# Replacing residues in an antibody against an Mrr-like protein

The target was a restriction system protein Mrr-like N-terminal domain-containing protein from Pseudomonadota.

Target sequence, possibly a single domain: MSVTRSDLTPWILTALNDLGGEAKIVTIAKHIWDKHENDLRSAGDLFYTWQYDMRWAAMKLRQSGKLAASDDTERGRWAIKK

Starting antibody Fv, with VH and VL each numbered sequentially: VH: DVQLQESGPSLVKPSQTLSLTCSVTGDSIAFNMWSWIRKFPGNRLEYMGYVDFYGVTSYNPSLKSRISITRDTSKNQYYLDLNSVTTEDTATYYCANLDGVYWGQGTLVTVSA VL: DIVLTQSPATLSVTPGNSVSLSCRASQSVDDYLHWYQQKSHESPRLLIKFSSTRASGIPSRFSGSGSGTDFTLSINSVETEDFGMYFCQQTDNARVTFGGGTKLEIK

The predicted pose of the binder on its target:
Amino acid sequence: MSVTRSDLTPWILTALNDLGGEAKIVTIAKHIWDKHENDLRSAGDLFYTWQYDMRWAAMKLRQSGKLAASDDTERGRWAIKK
Amino acid sequence: DVQLQESGPSLVKPSQTLSLTCSVTGDSIAFNMWSWIRKFPGNRLEYMGYVDFYGVTSYNPSLKSRISITRDTSKNQYYLDLNSVTTEDTATYYCANLDGVYWGQGTLVTVSA
Amino acid sequence: DIVLTQSPATLSVTPGNSVSLSCRASQSVDDYLHWYQQKSHESPRLLIKFSSTRASGIPSRFSGSGSGTDFTLSINSVETEDFGMYFCQQTDNARVTFGGGTKLEIK
């Protein structure tokens, strides 16, 4: 089954866990690419849009209480909410 | 606190290039996605394009041959160039981050002979 | 491109009454639909993100609903500071678009 933008949500969480719970956005993106390149290359439009879509996925994670609010971290970094 | 401010000419002649600067304070532009939006007379908003975390751009297809958005992370600025302007490009130009939380004040640019 | 059609174009209301503004998308945008307010001589202000989530600092009289193609912004008990333009915006993909706007004016 082809991946969709909804798959970015668990991928961000996995990346943050692997990176120690907090990381720069570019580092998270590289981690996702290193693990999911083949999935992304076969995902149609998502191949071209996934970095745009991952910002919105992070926004949704903050809404659900899984990422720390932007006020609680240095800008340009995402962190898992404890 | 993040602040955005547009700067550039208020009057541009037809066929010239419209060049605007957005200066960002309170955060590094390398960590956000940054856009240009314009409002025409008559209150119509048009999304022009953005530049992403890596400096990669996406443009409104109606502007694609004429628009360039660039950035300079060392100056914490990003830019709009719109080539070959006509009077139909008269509008208020805004810089904003992609999710719409931060906006500049807007700058009116008039294209007139 | 995804076309957003807002209705009505103009809505006249007496302060204290409630109103609903409509935005219809030409194809599904899931919940990637946002609402902005713009008063004369001001920059747009984000009111509602992702169809129904109020942005920080937005009064509870503003609420949003809908998903897919049909979206509504509701303002309960309109106050005099609420008059101005309201725009919907979709960010379902990188080709971001705005609706044509609804003007909210005093009756």
């Amino acid at each position: 089954m082809s991946v969709t933008r909804s798959d970015l949500t668990p991928w961000i969480l996995t990346a943050l866990n692997d990176l120690g719970g907090e990381a720069k956005i570019v580092t998270i993106a590289k981690h996702i690419w290193d693990k999911h390149e083949n999935d992304l290359r076969s995902a149609g439009d998502l191949f071209y849009t996934w970095q745009y879509d991952m910002r919105w996925a992070a926004m949704k994670l903050r809404q659900s209480g899984k990422l720390a609010a932007s006020d609680d971290t240095e800008r340009g970094r995402w962190a898992i909410k404890k | 606190d993040v602040q955005l401010q547009e700067s550039g000419p208020s009057l541009v002649k037809p066929s010239q290039t419209l060049s605007l600067t957005c200066s960002v304070t309170g955060d590094s532009i390398a960590f956000n996605m940054w856009s240009w939006i314009r409002k025409f007379p008559g209150n119509r908003l048009e999304y022009m394009g953005y530049v992403d975390f890596y400096g990669v751009t996406s443009y409104n297809p109606s502007l694609k041959s004429r628009i360039s958005i660039t950035r300079d992370t060392s100056k914490n600025q990003y830019y709009l160039d719109l080539n070959s302007v006509t009077t139909e490009d008269t509008a208020t130009y805004y810089c904003a981050n992609l999710d719409g939380v931060y906006w500049g004040q807007g700058t009116l640019v008039t294209v007139s002979a | 491109d995804i076309v957003l059609t807002q209705s009505p174009a103009t809505l006249s209301v007496t302060p204290g009454n409630s109103v609903s503004l409509s935005c219809r998308a030409s194809q599904s945008v899931d919940d990637y639909l946002h609402w902005y307010q713009q008063k004369s001589h001001e920059s747009p202000r984000l009111l509602i993100k992702f169809s129904s989530t109020r942005a920080s600092g937005i009064p509870s009289r503003f609420s949003g609903s809908g998903s897919g193609t049909d979206f509504t912004l509701s303002i309960n008990s309109v106050e005099t500071e609420d008059f101005g333009m309201y725009f919907c915006q979709q960010t379902d993909n990188a080709r971001v678009t705005f609706g044509g706007g609804t003007k909210l004016e005093i009756k």

All structures and outcomes here are computational predictions, and none was checked by experiment.

1. VH F53Q was predicted to diminish binding relative to the starting antibody, the first baseline. The phenylalanine had rested against target I25 and R55. The variant could not be placed reliably on the target, but a polar amide was probably a poor substitute for a ring on these side chains. F53 stayed.

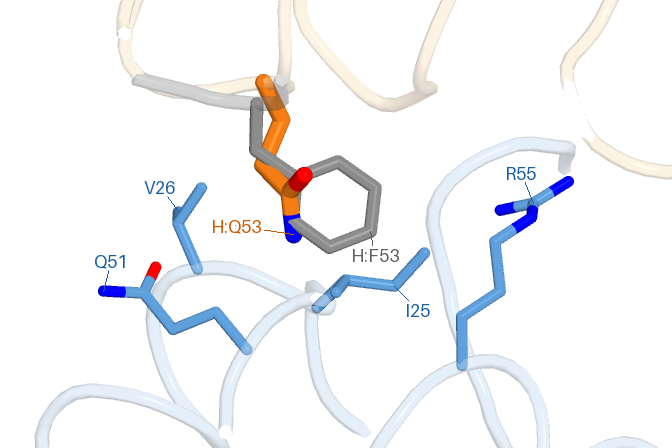
VH F53Q overlaid on the earlier pose, with the old side chain in gray, the new one in orange and target I25, V26, Q51 and R55 in blue. Each close-up shows one of several predicted models, with close polar atoms joined by dashes; the text counts only contacts that most of the models share.

2. VH L98Y gave a predicted loss and was dropped. The leucine, in CDR-H3, had leaned on target Y52. No dependable complex emerged with tyrosine, so it is only an inference that the longer, rigid side chain crowded this spot.

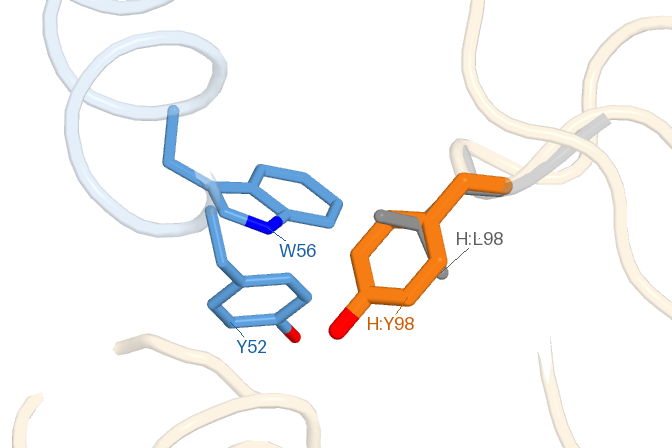
VH L98Y overlaid on the earlier pose, beside target Y52 and W56.

3. With VH D27Q and VL D30W, the design was expected to be a weaker binder. VH D27 had touched target R75, while VL D30 had formed a salt bridge with target R5. Removing negative charge beside these arginines was a plausible cost, though the new arrangement was uncertain and neither replacement was tested alone. Both aspartates stayed.

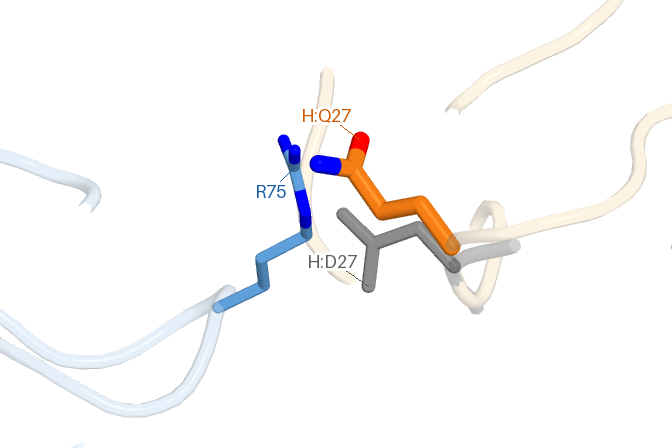
VH D27Q superimposed on the earlier pose, near target R75.

4. VL T91N was predicted to diminish binding, leaving the baseline unchanged. The threonine had lain against target Y52's neighbor in the helix, W56, and hydrogen-bonded to Y52 through its backbone. The new contacts were unresolved, but the larger amide may have been hard to fit while holding that backbone in place.

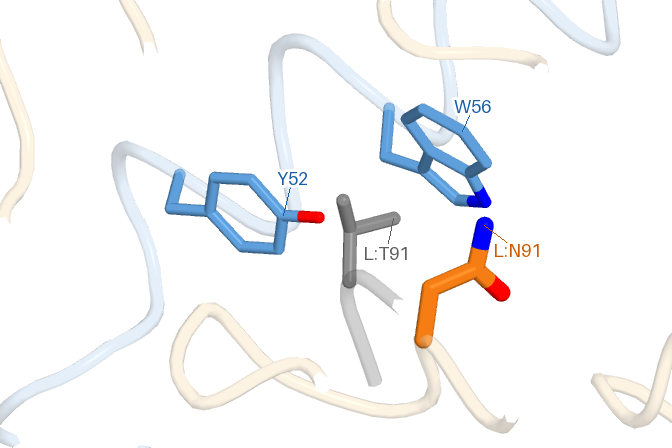
VL T91N with target Y52 and W56.

5. Combining VH G26M with VH Y50H led to a predicted loss, and neither was kept. VH G26 had only grazed target R75, whereas VH Y50 had sat against target Y52. Losing glycine's flexibility or shrinking the aromatic ring could each have mattered, and there was no trustworthy structure to help decide.

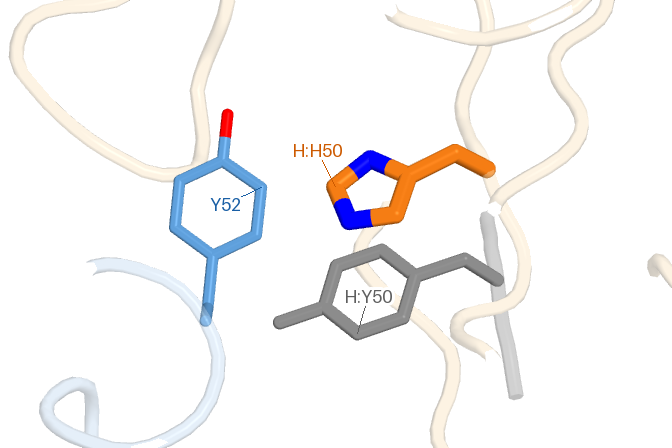
VH Y50H next to target Y52.

6. VH Y54L together with VL N93L was expected to make a weaker binder, so the pair was set aside. VH Y54 had contacted target V26 and Q51, and the backbone of VL N93 had hydrogen-bonded to target Y52. With the variant's placement uncertain, the contacts did not explain the result or single out either replacement.

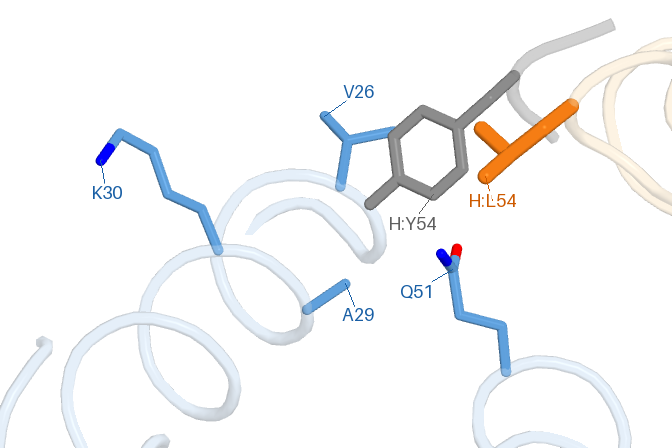
VH Y54L among target V26, A29, K30 and Q51.

7. VL Y32Q brought a predicted loss. This CDR-L1 tyrosine had spanned target R5, W56 and K60. An aromatic ring suits both tryptophan and the long stems of basic residues, and glutamine probably could not cover the same surface, although its position was not reliably modelled. The tyrosine remained.

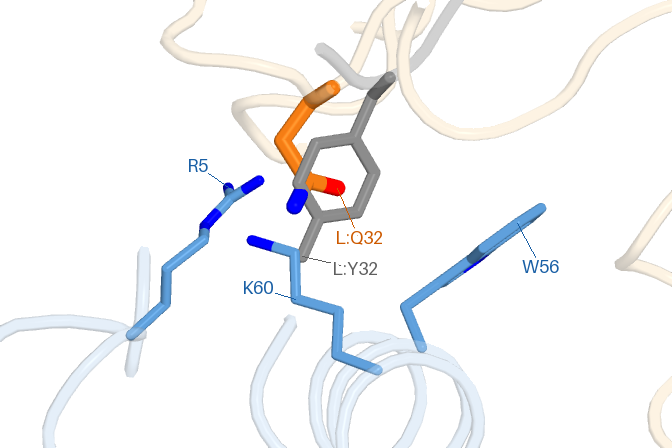
VL Y32Q with target R5, W56 and K60.

8. VL A94V and VL V96L were jointly predicted to diminish binding and were discarded. Both original CDR-L3 residues had made only glancing contact with target Y52. Enlarging them together may have crowded the loop, but no credible binding arrangement was available to show it.

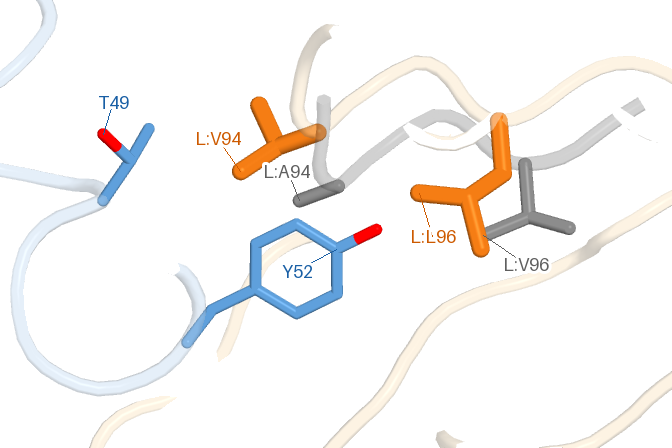
VL A94V and VL V96L near target T49 and Y52.

9. Combining VH F31E with VH Y54L led to a predicted gain and set a new baseline. VH F31 had rested on target G76, while the glutamate lay along target K24 and formed a salt bridge with it. VH L54 kept the tyrosine's contact with target Q51 but not V26, and VH F53 picked up target A29 and M54. Charge pairing and repacking may both have helped. Since Y54L also appeared in design 6, the accompanying replacement evidently mattered.

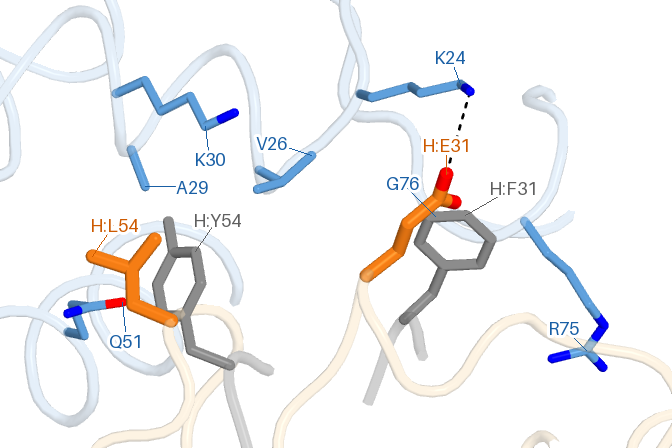
VH F31E and VH Y54L with target K24, V26, A29, K30, Q51, R75 and G76.

10. VH D52S was predicted to boost binding and was carried forward. The aspartate had simply touched target Q51, whereas serine kept that contact and added a hydrogen bond. A small, neutral hydroxyl probably suited the glutamine better, since it costs less to pull out of water than a charged carboxylate.

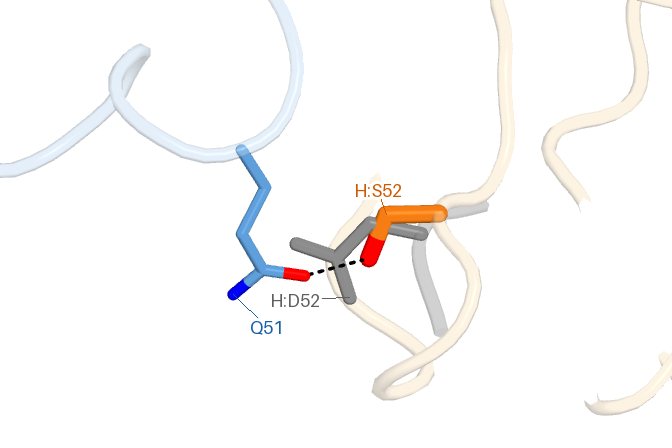
VH D52S beside target Q51.

11. VL A94L left predicted binding about the same and was not adopted. In the baseline, the alanine had contacted target Y52, while leucine reached target D45, Y48 and T49. Among other shifts, VH Y50 gained a hydrogen bond to the backbone of target Y48 but came away from Y52, and VH D27 left target R75. The new contacts seemed only to offset those given up.

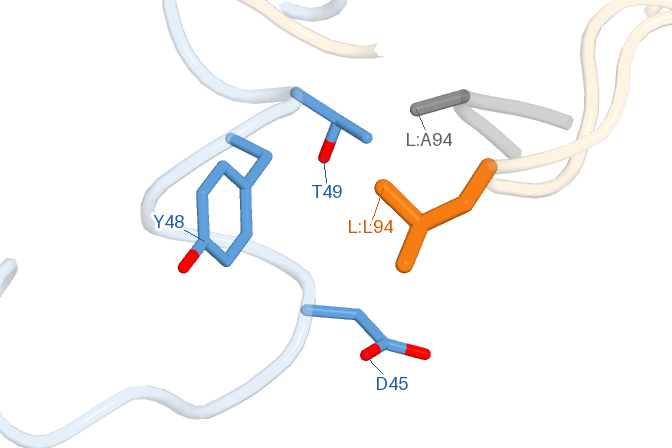
VL A94L with target D45, Y48 and T49, the old binder overlaid on the new pose.

12. With VH N32D and VL T91S, the design was expected to be a stronger binder and became the baseline. VH N32 had by then only brushed target R55, but aspartate formed salt bridges with target R55 and R75. VH D27 also turned its contact with R75 into a salt bridge. VL S91 preserved the backbone hydrogen bond to target Y52 while easing off W56. Charge pairing was the likelier explanation, though the replacements were not tested separately.

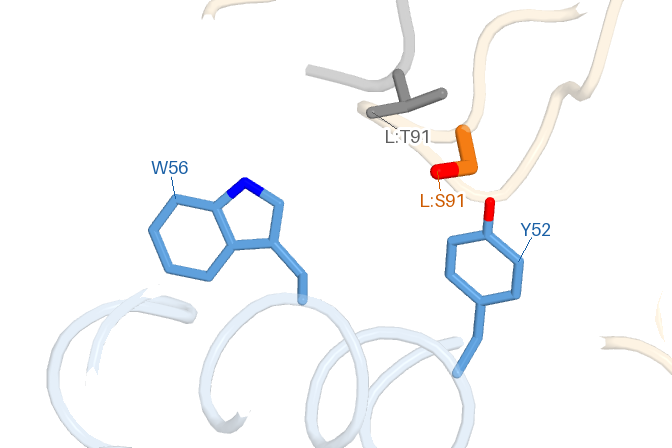
VL T91S with target Y52 and W56.

13. VH M33H together with VL A94W produced a large predicted loss, and both were dropped. VH M33 had nestled against target Q51 and Y52, whereas histidine scarcely reached them or R55. The VL tryptophan kept alanine's contact with target T49 but lost Y52. The antibody also shifted, separating VH Y50 from target Y52 and VH F53 from target I25. Either the polar histidine or the bulky tryptophan could have upset the fit.

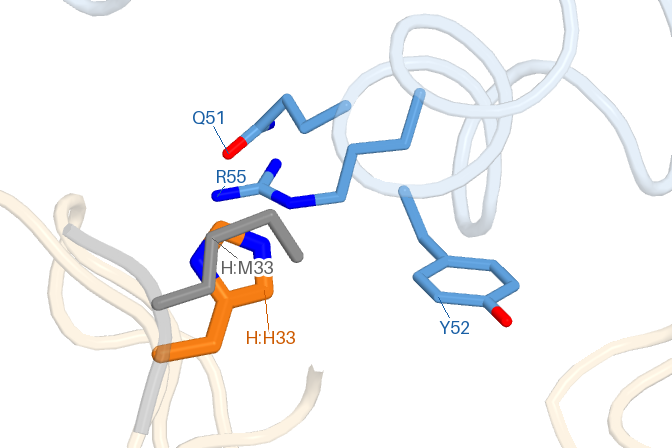
VH M33H with target Q51, Y52 and R55.

14. VH Y50D and VH S52D were predicted to diminish binding sharply, so the baseline stood. The pair removed the ring that had met target Y52 and the hydroxyl that had bonded to target Q51. No reliable complex was obtained. S52D undid design 10, but aspartate there had allowed a defined pose in design 9, suggesting that losing the ring or clustering negative charges added to the damage.

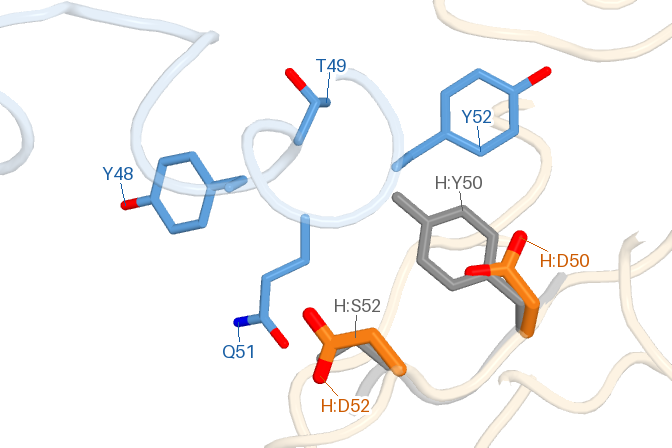
VH Y50D and VH S52D overlaid on the earlier pose, with target Y48, T49, Q51 and Y52.

15. VH M33I gave a predicted gain and joined the baseline. Methionine had contacted target Q51 and Y52, while isoleucine settled against target R55, as did VH F53. A compact, branched hydrocarbon may have supported the arginine's stem better. VH E31 gained contact with target G76 and lost its salt bridge to target K24, so that bridge appeared dispensable.

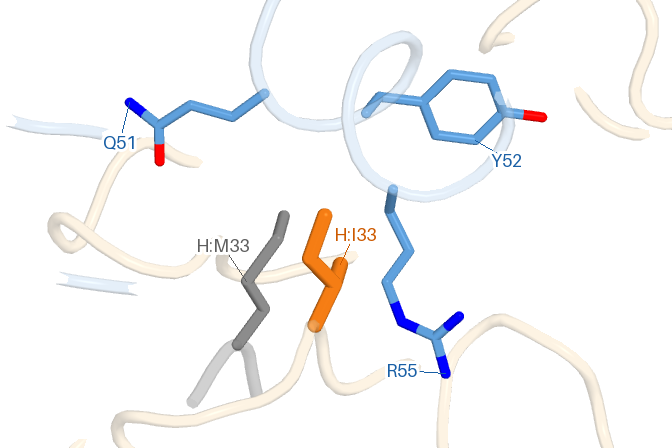
VH M33I with target Q51, Y52 and R55.

16. With VH F53E and VL D92Y, the design was expected to be a much weaker binder and was rejected. VH F53 had fitted against target I25, Q51, R55 and W78, with a backbone hydrogen bond to Q51. Glutamate offered only a salt bridge to R55, and neighboring VH L54 lost target A29 and K30. VL Y92 lay against target R5 and kept the backbone hydrogen bond to it, but gave up the salt bridge. Both replacements could have contributed.

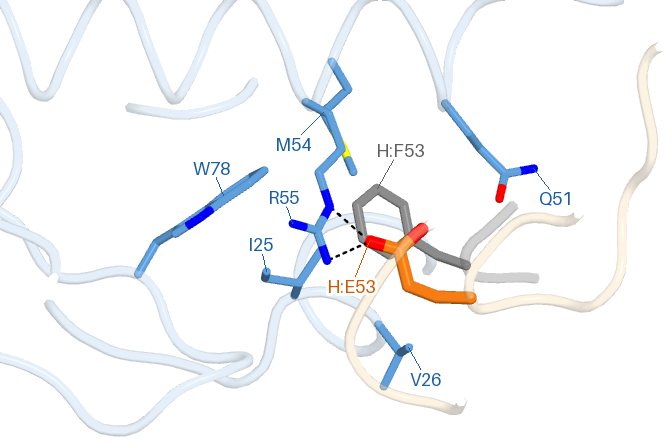
VH F53E among target I25, V26, Q51, M54, R55 and W78.

17. Pairing VH F53E with VL N93T resulted in a large predicted loss, and neither was kept. VL T93 preserved the backbone hydrogen bond to target Y52. The glutamate touched target I25 and bridged to R55 but lacked the ring's contacts with Q51 and W78. VH L54 again lost target A29 and K30, and VH D99 lost its own salt bridge to R55. Read alongside designs 1 and 16, this pointed to the missing phenylalanine as the likely main cause.

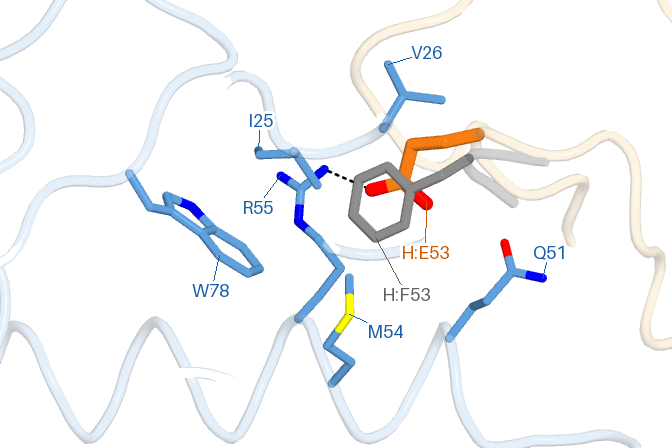
VH F53E with target I25, V26, Q51, M54, R55 and W78.

The best overall was design 15, expected to be a much stronger binder than the starting antibody and modelled with a confident interface. It carried VH F31E, N32D, M33I, D52S and Y54L, plus VL T91S.

Final sequence: VH: DVQLQESGPSLVKPSQTLSLTCSVTGDSIAEDIWSWIRKFPGNRLEYMGYVSFLGVTSYNPSLKSRISITRDTSKNQYYLDLNSVTTEDTATYYCANLDGVYWGQGTLVTVSA VL: DIVLTQSPATLSVTPGNSVSLSCRASQSVDDYLHWYQQKSHESPRLLIKFSSTRASGIPSRFSGSGSGTDFTLSINSVETEDFGMYFCQQSDNARVTFGGGTKLEIK

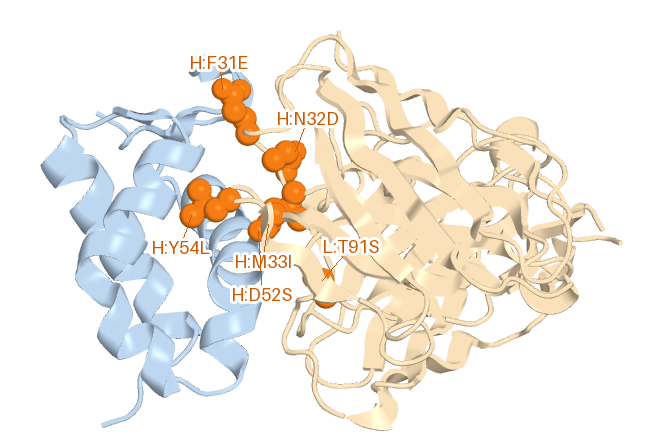
The whole final complex, with the target in pale blue, the antibody in pale orange and side chains that differ from the start as orange spheres.

For this target, the predictions favored acidic residues facing its basic ones: VH D32 at R55 and R75, VH D27 at R75, VH D99 at R55, VL D30 and D92 at R5, and VL D31 at K60. Alongside these charges they favored hydrophobic packing. The clearest cases were VH F53 against target I25, R55 and W78, VH I33 against target R55, VH L98 against target Y52 and W56, and VL Y32 across target R5, W56 and K60. VH Y50 also met target Y52, though it was never replaced alone. Small hydroxyl side chains suited VH 52 beside target Q51 and appeared to suit VL 91 beside target Y52.

The predictions argued against trading the rings at VH 53 or VL 32 for polar side chains, even where VH 53 could gain a salt bridge. They also disfavored the larger residues tried at VH 98 and VL 91, along with the paired replacements that removed acids facing target arginines. Extra bulk at VL 94 brought no predicted gain in any design that included it.